User: What is the target, and where does the binder sit on it?

Advisor: It is a bacterial DUF5615 domain-containing protein. The site spans a helix, strands and loops near the end of the chain, mixing arginines with nonpolar residues. All structures and binding effects described here come from computational prediction, not laboratory testing.

User: The target sequence is MRFKIDENLPVEVLELLRGRGHDVLTVMDQRLGGAADSAVASACRTEQRTLVTLDLDFADIRAYPPTEYAGIVVLRLTRQDKRHVLEVIERVAALLARRSPDRSLWIVEDGRVRVRE

The starting nanobody, numbered sequentially along its chain, is QVQLVESGGGLVQAGGSLRLSCAASGRTTRLFYMGWFRQAPGKEREIVGAIDLDDLSTYYADSVRGRVTISRDYAQNTVYLQMNSLKPEDTAVYYCAASSDITFYGPPPEDEFNYWGQGTQVTVSS

Predicted structure:
């Protein structure tokens, strides 16, 4: 799959997803960190990449209608330390082998994924 | 946008068997889990078992483990609950339920099943 991850995620997320054979870019190793959320969303839409982010603003389906994206994956975790994030991303990556997030919002919690369309 | 219809309930003698069916229609491709719940008179509703619709792994409550089997007929969009060695305490209204949410460890909690059937009565006489 093709992903774009935000800069708030540990670099090991990039390595984990690439190790599974995915095409992964970071949000803004070429552009401004702190770009408006709309600019990040526009890039994901144009590039047809699944967004993976800790930023809960992307869970607003009125601002970011899932039907316009190749998937929006928002991590809403009780802890955001690197070890915990990597454990959760490993589980999400396993789900992605069986389910496409295309045109969906995945709200990822510690023990589950809430799917919205 | 998903409808669930149960069938196969009825009266059965203790020690007997019964197969319940749950036919799903509508946007069924969005479903991740289907399950069976039951509610006996004066008791809270409880899970009987559930099936992951992708890999067909199953979960069964301890109270029925070894006596029930959940299976799926993919071509008919139907999930079955085969119940054997029935006991009077299995008397309940049985509900089919489905969830579009995904869980990492077992089926979703009951309150996260998004779709529910109307229920079918199972009565086990002694």

With this design as the reference, what does F32A/F104T do?

Advisor: It is expected to reduce affinity greatly. In the reference, CDR1's F32 rests against target R99, while CDR3's F104 lies against target R91, L95 and G111 through V113. The mutant has no reliable pose. Losing aromatic bulk is a plausible cause, but the edits cannot be separated.

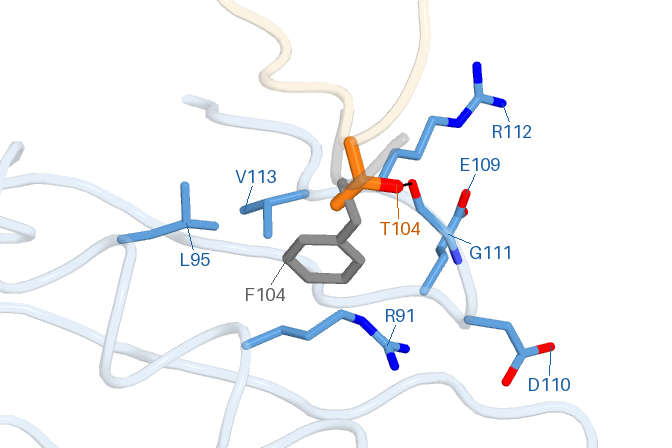
F104T near target R91, L95 and V113, with the old side chain gray, the new one orange and target residues blue. Each close-up shows one of several predicted models, with close polar atoms joined by dashes; the description keeps to bonds found in a majority of the models.

User: What about D101E/E112D in CDR3?

Advisor: The pair is predicted to be damaging. Both acids keep their salt bridges to target arginines. However, the longer E101 loses a hydrogen bond to the backbone of target V115, and the shorter D112 stops packing against target R112. Preserving charge apparently does not preserve fit.

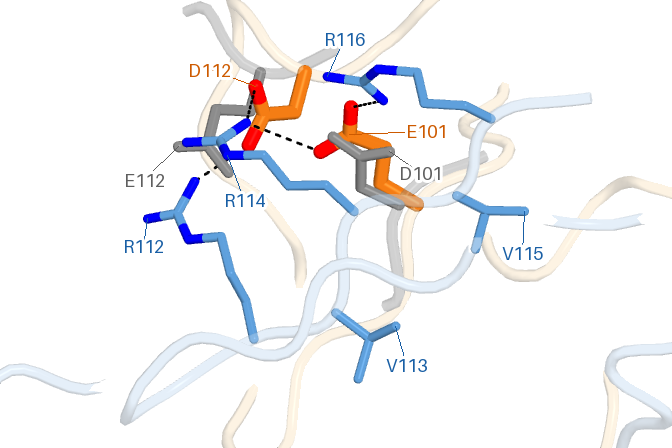
D101E/E112D beside target R112, R114 and R116.

User: And R30S/F104P?

Advisor: A large drop in affinity is expected, and no dependable pose emerges. The edits remove CDR1's salt bridge from R30 to target E117 and the ring at binder position 104. Proline also lacks a backbone NH, which could disrupt pairing with target G111, though neither edit is tested alone.

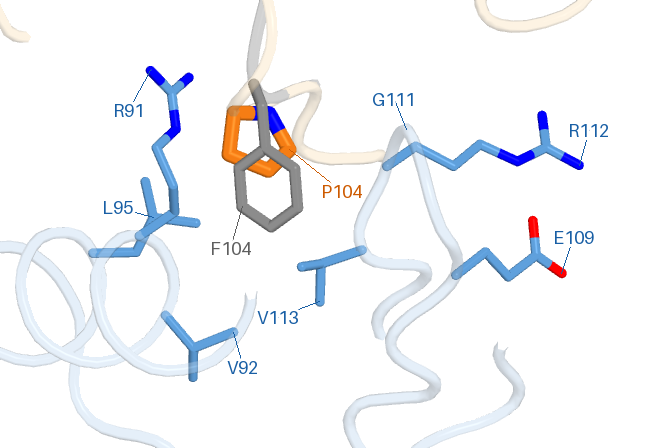
F104P among target R91, L95 and G111.

User: How does E112M fare?

Advisor: It is expected to enhance affinity, and this mutant becomes the reference. The CDR3 glutamate formed salt bridges with target R112 and R114; methionine gives these up but still packs against R112. A flexible nonpolar chain may suit the arginine's hydrocarbon stem without the cost of stripping water from a charge. Elsewhere, binder R30 loses its bridge to target E117 and approaches the like-charged target R99.

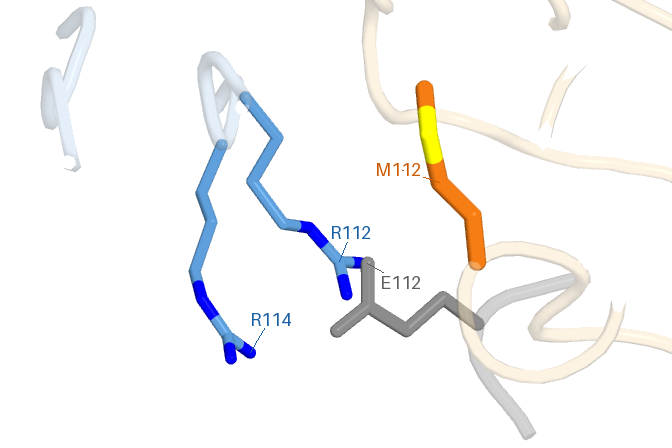
E112M next to target R112 and R114.

User: What happens with Y33F in CDR1?

Advisor: Affinity is expected to fall. The tyrosine hydrogen-bonds to target R99, whereas phenylalanine makes no lasting target contact. The hydroxyl is the only chemical difference, so it seems useful beside this arginine.

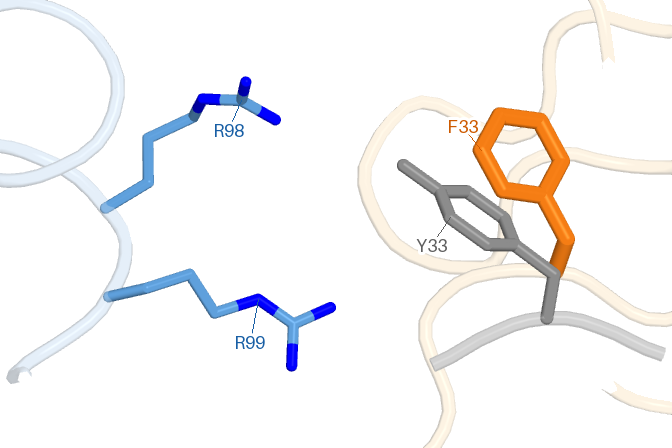
Y33F near target R98 and R99.

User: What about D54W/M112Y?

Advisor: This is predicted to be severely damaging. In CDR2, W54 trades a salt bridge with target R99 for packing against R98 and R99, and binder D52 loses its bridge to R99 too. Y112 packs against target R112 as methionine did. Lost charge pairing may be responsible, but the tyrosine could contribute.

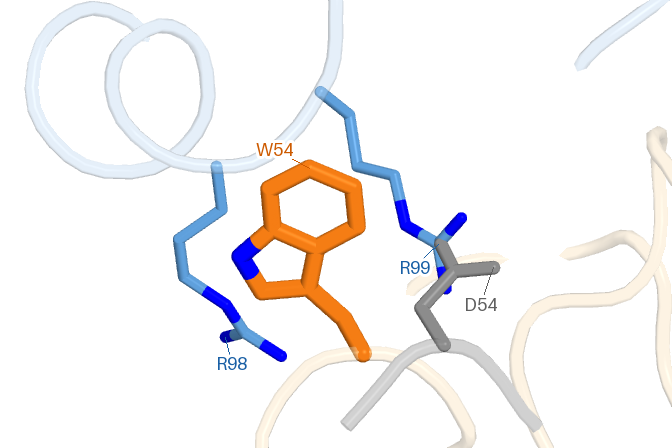
D54W beside target R98 and R99.

User: And F104L/N114Q in CDR3?

Advisor: The pair is predicted to be advantageous and joins E112M in the reference. Leucine gives up the ring's contacts with target V92 and L95 but still packs against R91 and G111 through V113, and its backbone hydrogen-bonds to R91 and G111. The smaller nonpolar group may let the loop settle closer. Binder residue 114 has no persistent target contact before or after, although that does not exclude an indirect contribution.

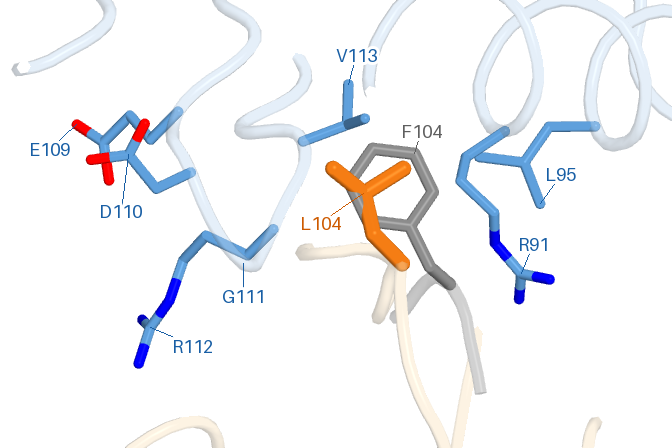
F104L among target R91, L95, G111 and V113.

User: What does D111E do?

Advisor: It is predicted to be tolerated, with no real change, so the reference stands. The CDR3 aspartate's salt bridge with target R112 fades to a glancing contact, and binder D101 loses its bridge to target R114. These particular pairings appear dispensable.

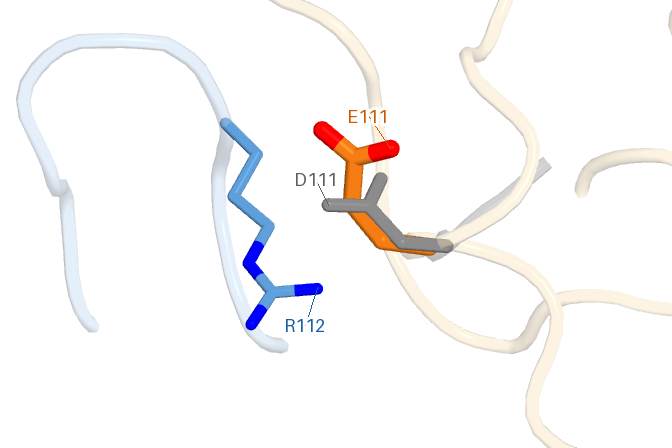
D111E beside target R112.

User: What about I102D/L104D?

Advisor: Affinity is expected to drop sharply. CDR3's I102 nestles against target L95, R99, W106 and V115, with L104 packed nearby, and the mutant yields no trustworthy pose. Burying carboxylates against nonpolar surface is probably costly, even with arginines around.

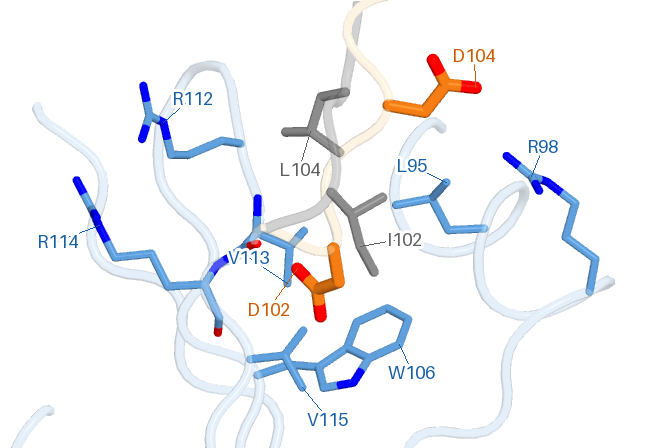
I102D/L104D laid onto the reference pose, near target L95, W106, V113 and V115.

User: And D55E/I102E?

Advisor: These edits are predicted to be highly damaging. CDR2's E55 keeps the salt bridge to target R98 and adds packing. E102 retains backbone pairing with target V113 and contact with L95, but loses R99, W106 and V115. That makes binder position 102 the likelier culprit, though it is not isolated.

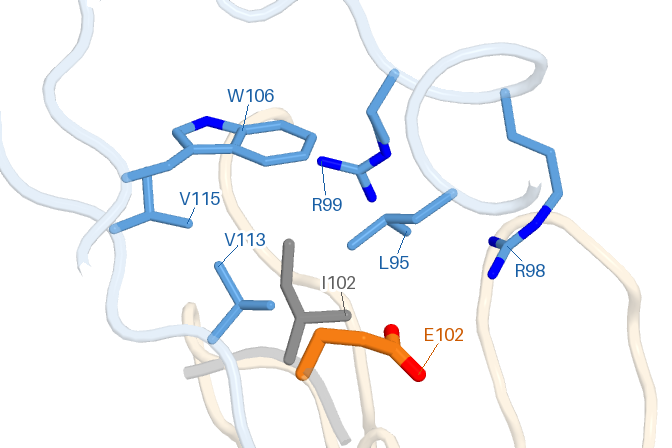
I102E facing target L95, W106 and V115.

User: How does D52W/T103L do?

Advisor: It is expected to reduce affinity substantially. CDR2's D52 pairs with target R98 and R99, while tryptophan finds no stable contact. In CDR3, residue 103 only grazes the target around G111 as either threonine or leucine. The missing acid seems the more plausible explanation.

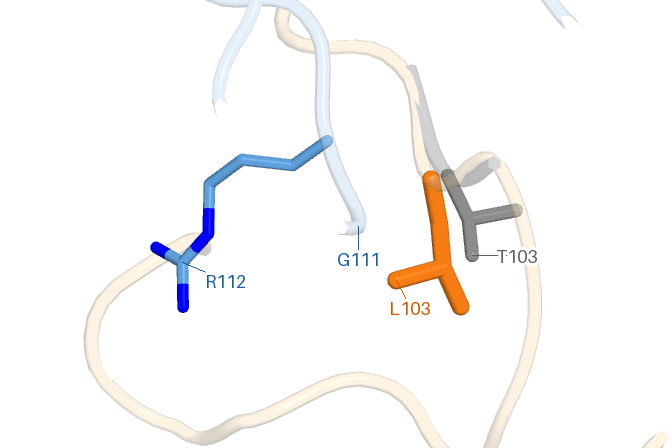
T103L near target G111 and R112.

User: What about L104T/M112Y?

Advisor: A steep loss of affinity is predicted. T104 gains a hydrogen bond to the backbone of target G111, but loses packing against V113 and the backbone bond to R91. Y112 also bonds to G111 while staying against target R112. The added polar contacts seemingly cannot replace the earlier nonpolar fit.

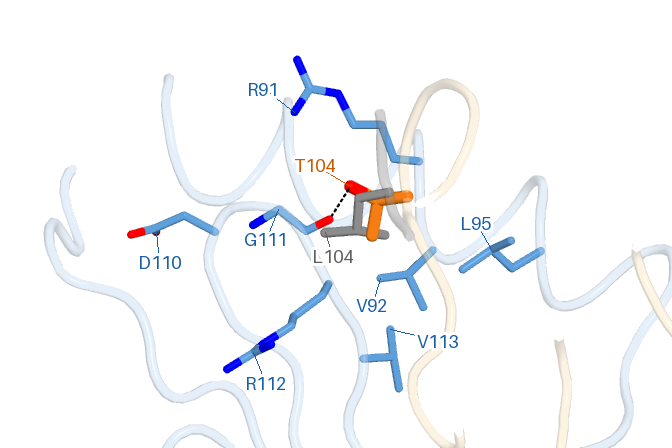
L104T among target R91, G111 and V113.

User: And D101F/L104T?

Advisor: This mutant is predicted to be very damaging, and its pose is uncertain. It removes the acid bridging target R112 and R114, along with the leucine against target V113. Either loss could matter, so threonine's own effect remains unresolved.

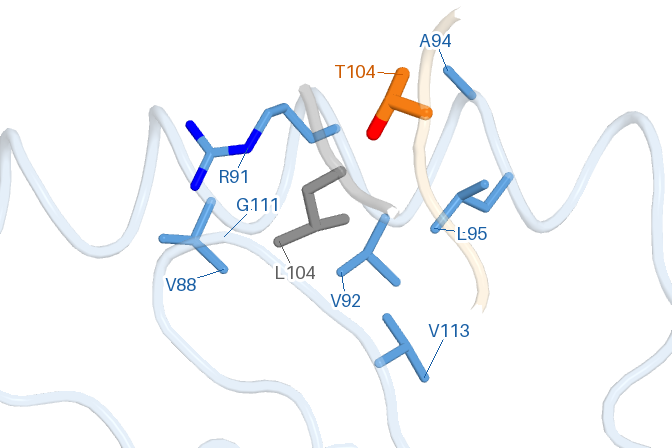
L104T near target R91, L95 and V113.

User: What does Y33F/D52F do?

Advisor: Lower affinity is expected. Binder Y33 only brushes target R99 in this reference, while D52 forms salt bridges with target R98 and R99. Neither phenylalanine holds a target contact. Since Y33F was already unfavorable alone, D52F's share is unclear.

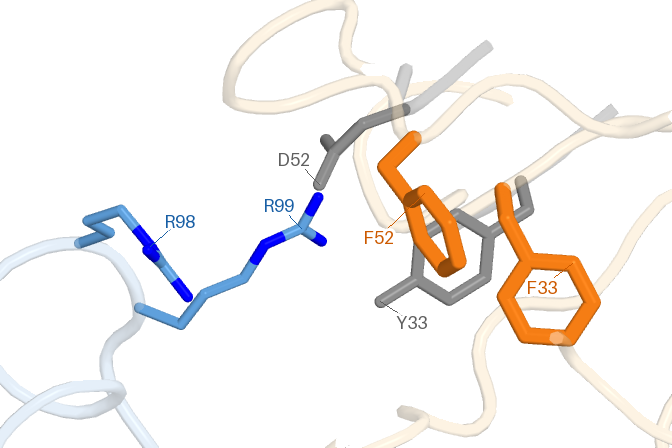
Y33F/D52F near target R98 and R99.

User: What about F32L/Y105F?

Advisor: The combination is predicted to be damaging. In CDR1, L32 keeps contact with target R99 but no longer reaches V115. In CDR3, F105 stays against target R91 but shifts from G111 toward E87 and V88. The smaller side chain, the missing hydroxyl or both could account for it.

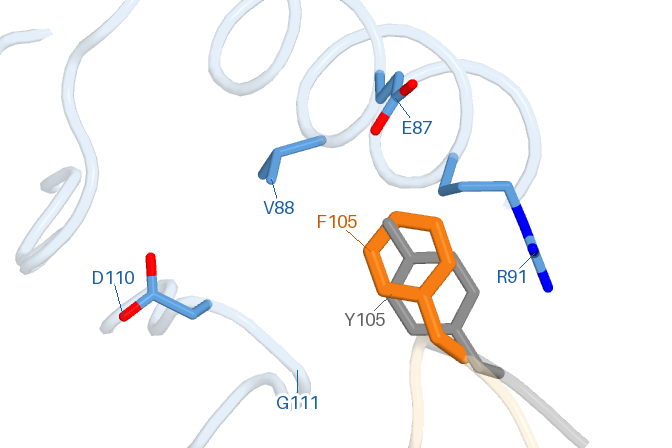
Y105F near target E87, V88, R91 and G111.

User: And L104Y?

Advisor: It is expected to reduce affinity. Tyrosine reaches target L95 and D110 and hydrogen-bonds to the backbone of E109, but loses leucine's backbone bonds to target R91 and G111. The bulky, polar-tipped ring may push CDR3 out of its close fit.

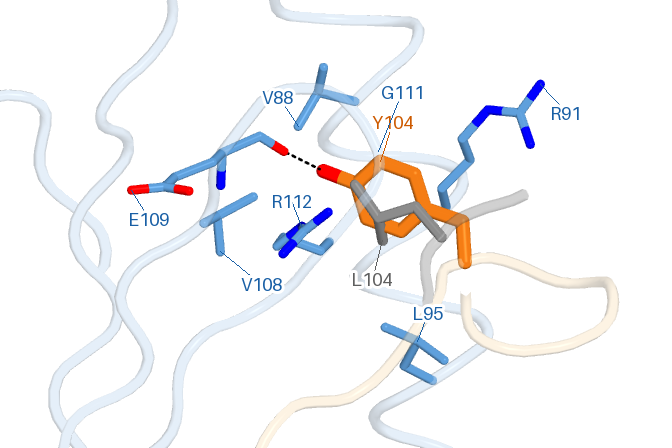
L104Y among target R91, L95, E109 and G111.

User: What does Y33F do alone on this reference?

Advisor: It is predicted to be damaging here too. The faint contact with target R99 disappears, binder D52 loses its salt bridge to R99, and binder D54 stops packing against it. The hydroxyl may help organize this patch despite little direct contact.

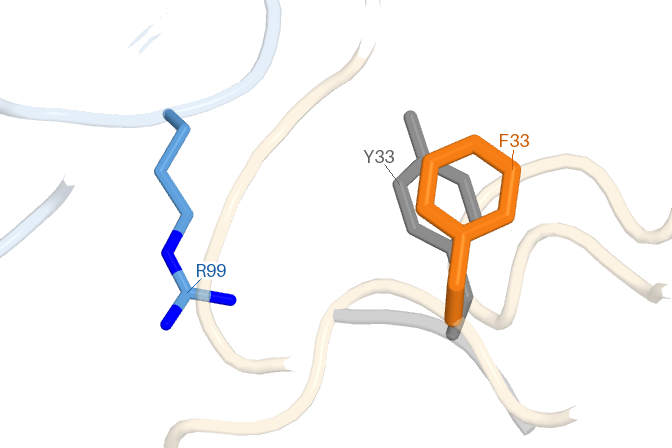
Y33F beside target R99.

User: And D101E alone?

Advisor: Affinity is expected to stay about level, and the edit is not carried forward. Glutamate keeps the salt bridges to target R112 and R114, losing only packing against R112. This hints that E112D drove the earlier D101E/E112D loss, although the reference has since changed.

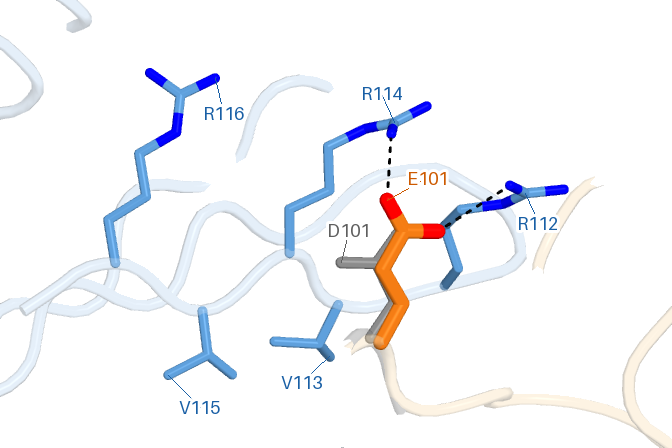
D101E beside target R112 and R114.

User: Which design is best overall?

Advisor: The one carrying F104L/E112M/N114Q. It is expected to enhance affinity greatly over the start, with moderate confidence in the modelled interface.

Its sequence is QVQLVESGGGLVQAGGSLRLSCAASGRTTRLFYMGWFRQAPGKEREIVGAIDLDDLSTYYADSVRGRVTISRDYAQNTVYLQMNSLKPEDTAVYYCAASSDITLYGPPPEDMFQYWGQGTQVTVSS

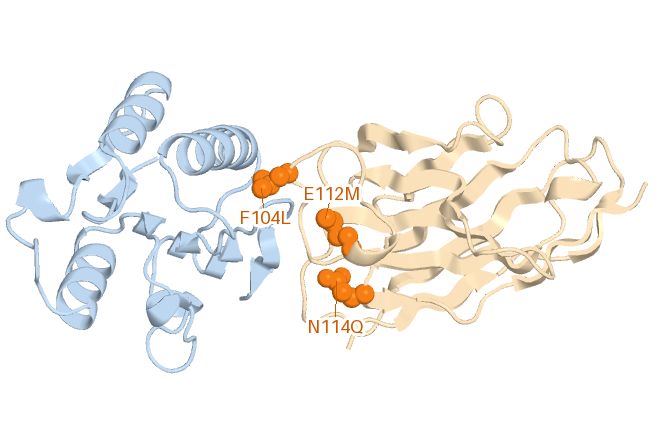
The final complex, with the target pale blue, the binder pale orange and side chains that differ from the start as orange spheres.

User: What does this target want from a binder?

Advisor: The predictions favor a nonpolar CDR3 center flanked by acids. Binder I102 covers target L95, W106 and V115, and L104 fits between target R91 and V113, while their backbones pair with target V113 and G111. At binder position 112, methionine is preferred to glutamate against target R112.

Among the binder's acids, D52, D54 and D55 meet target R98 and R99, and either aspartate or glutamate serves at 101 and 111. Binder Y33 is worth keeping, as are F32 and Y105 on weaker evidence.

The predictions disfavor tyrosine at binder position 104 and phenylalanine at 33. Judging only from paired edits, they also argue against acids at 102 or 104, threonine or proline at 104, tyrosine at 112, and aromatic rings replacing the acids at 52, 54 or 101.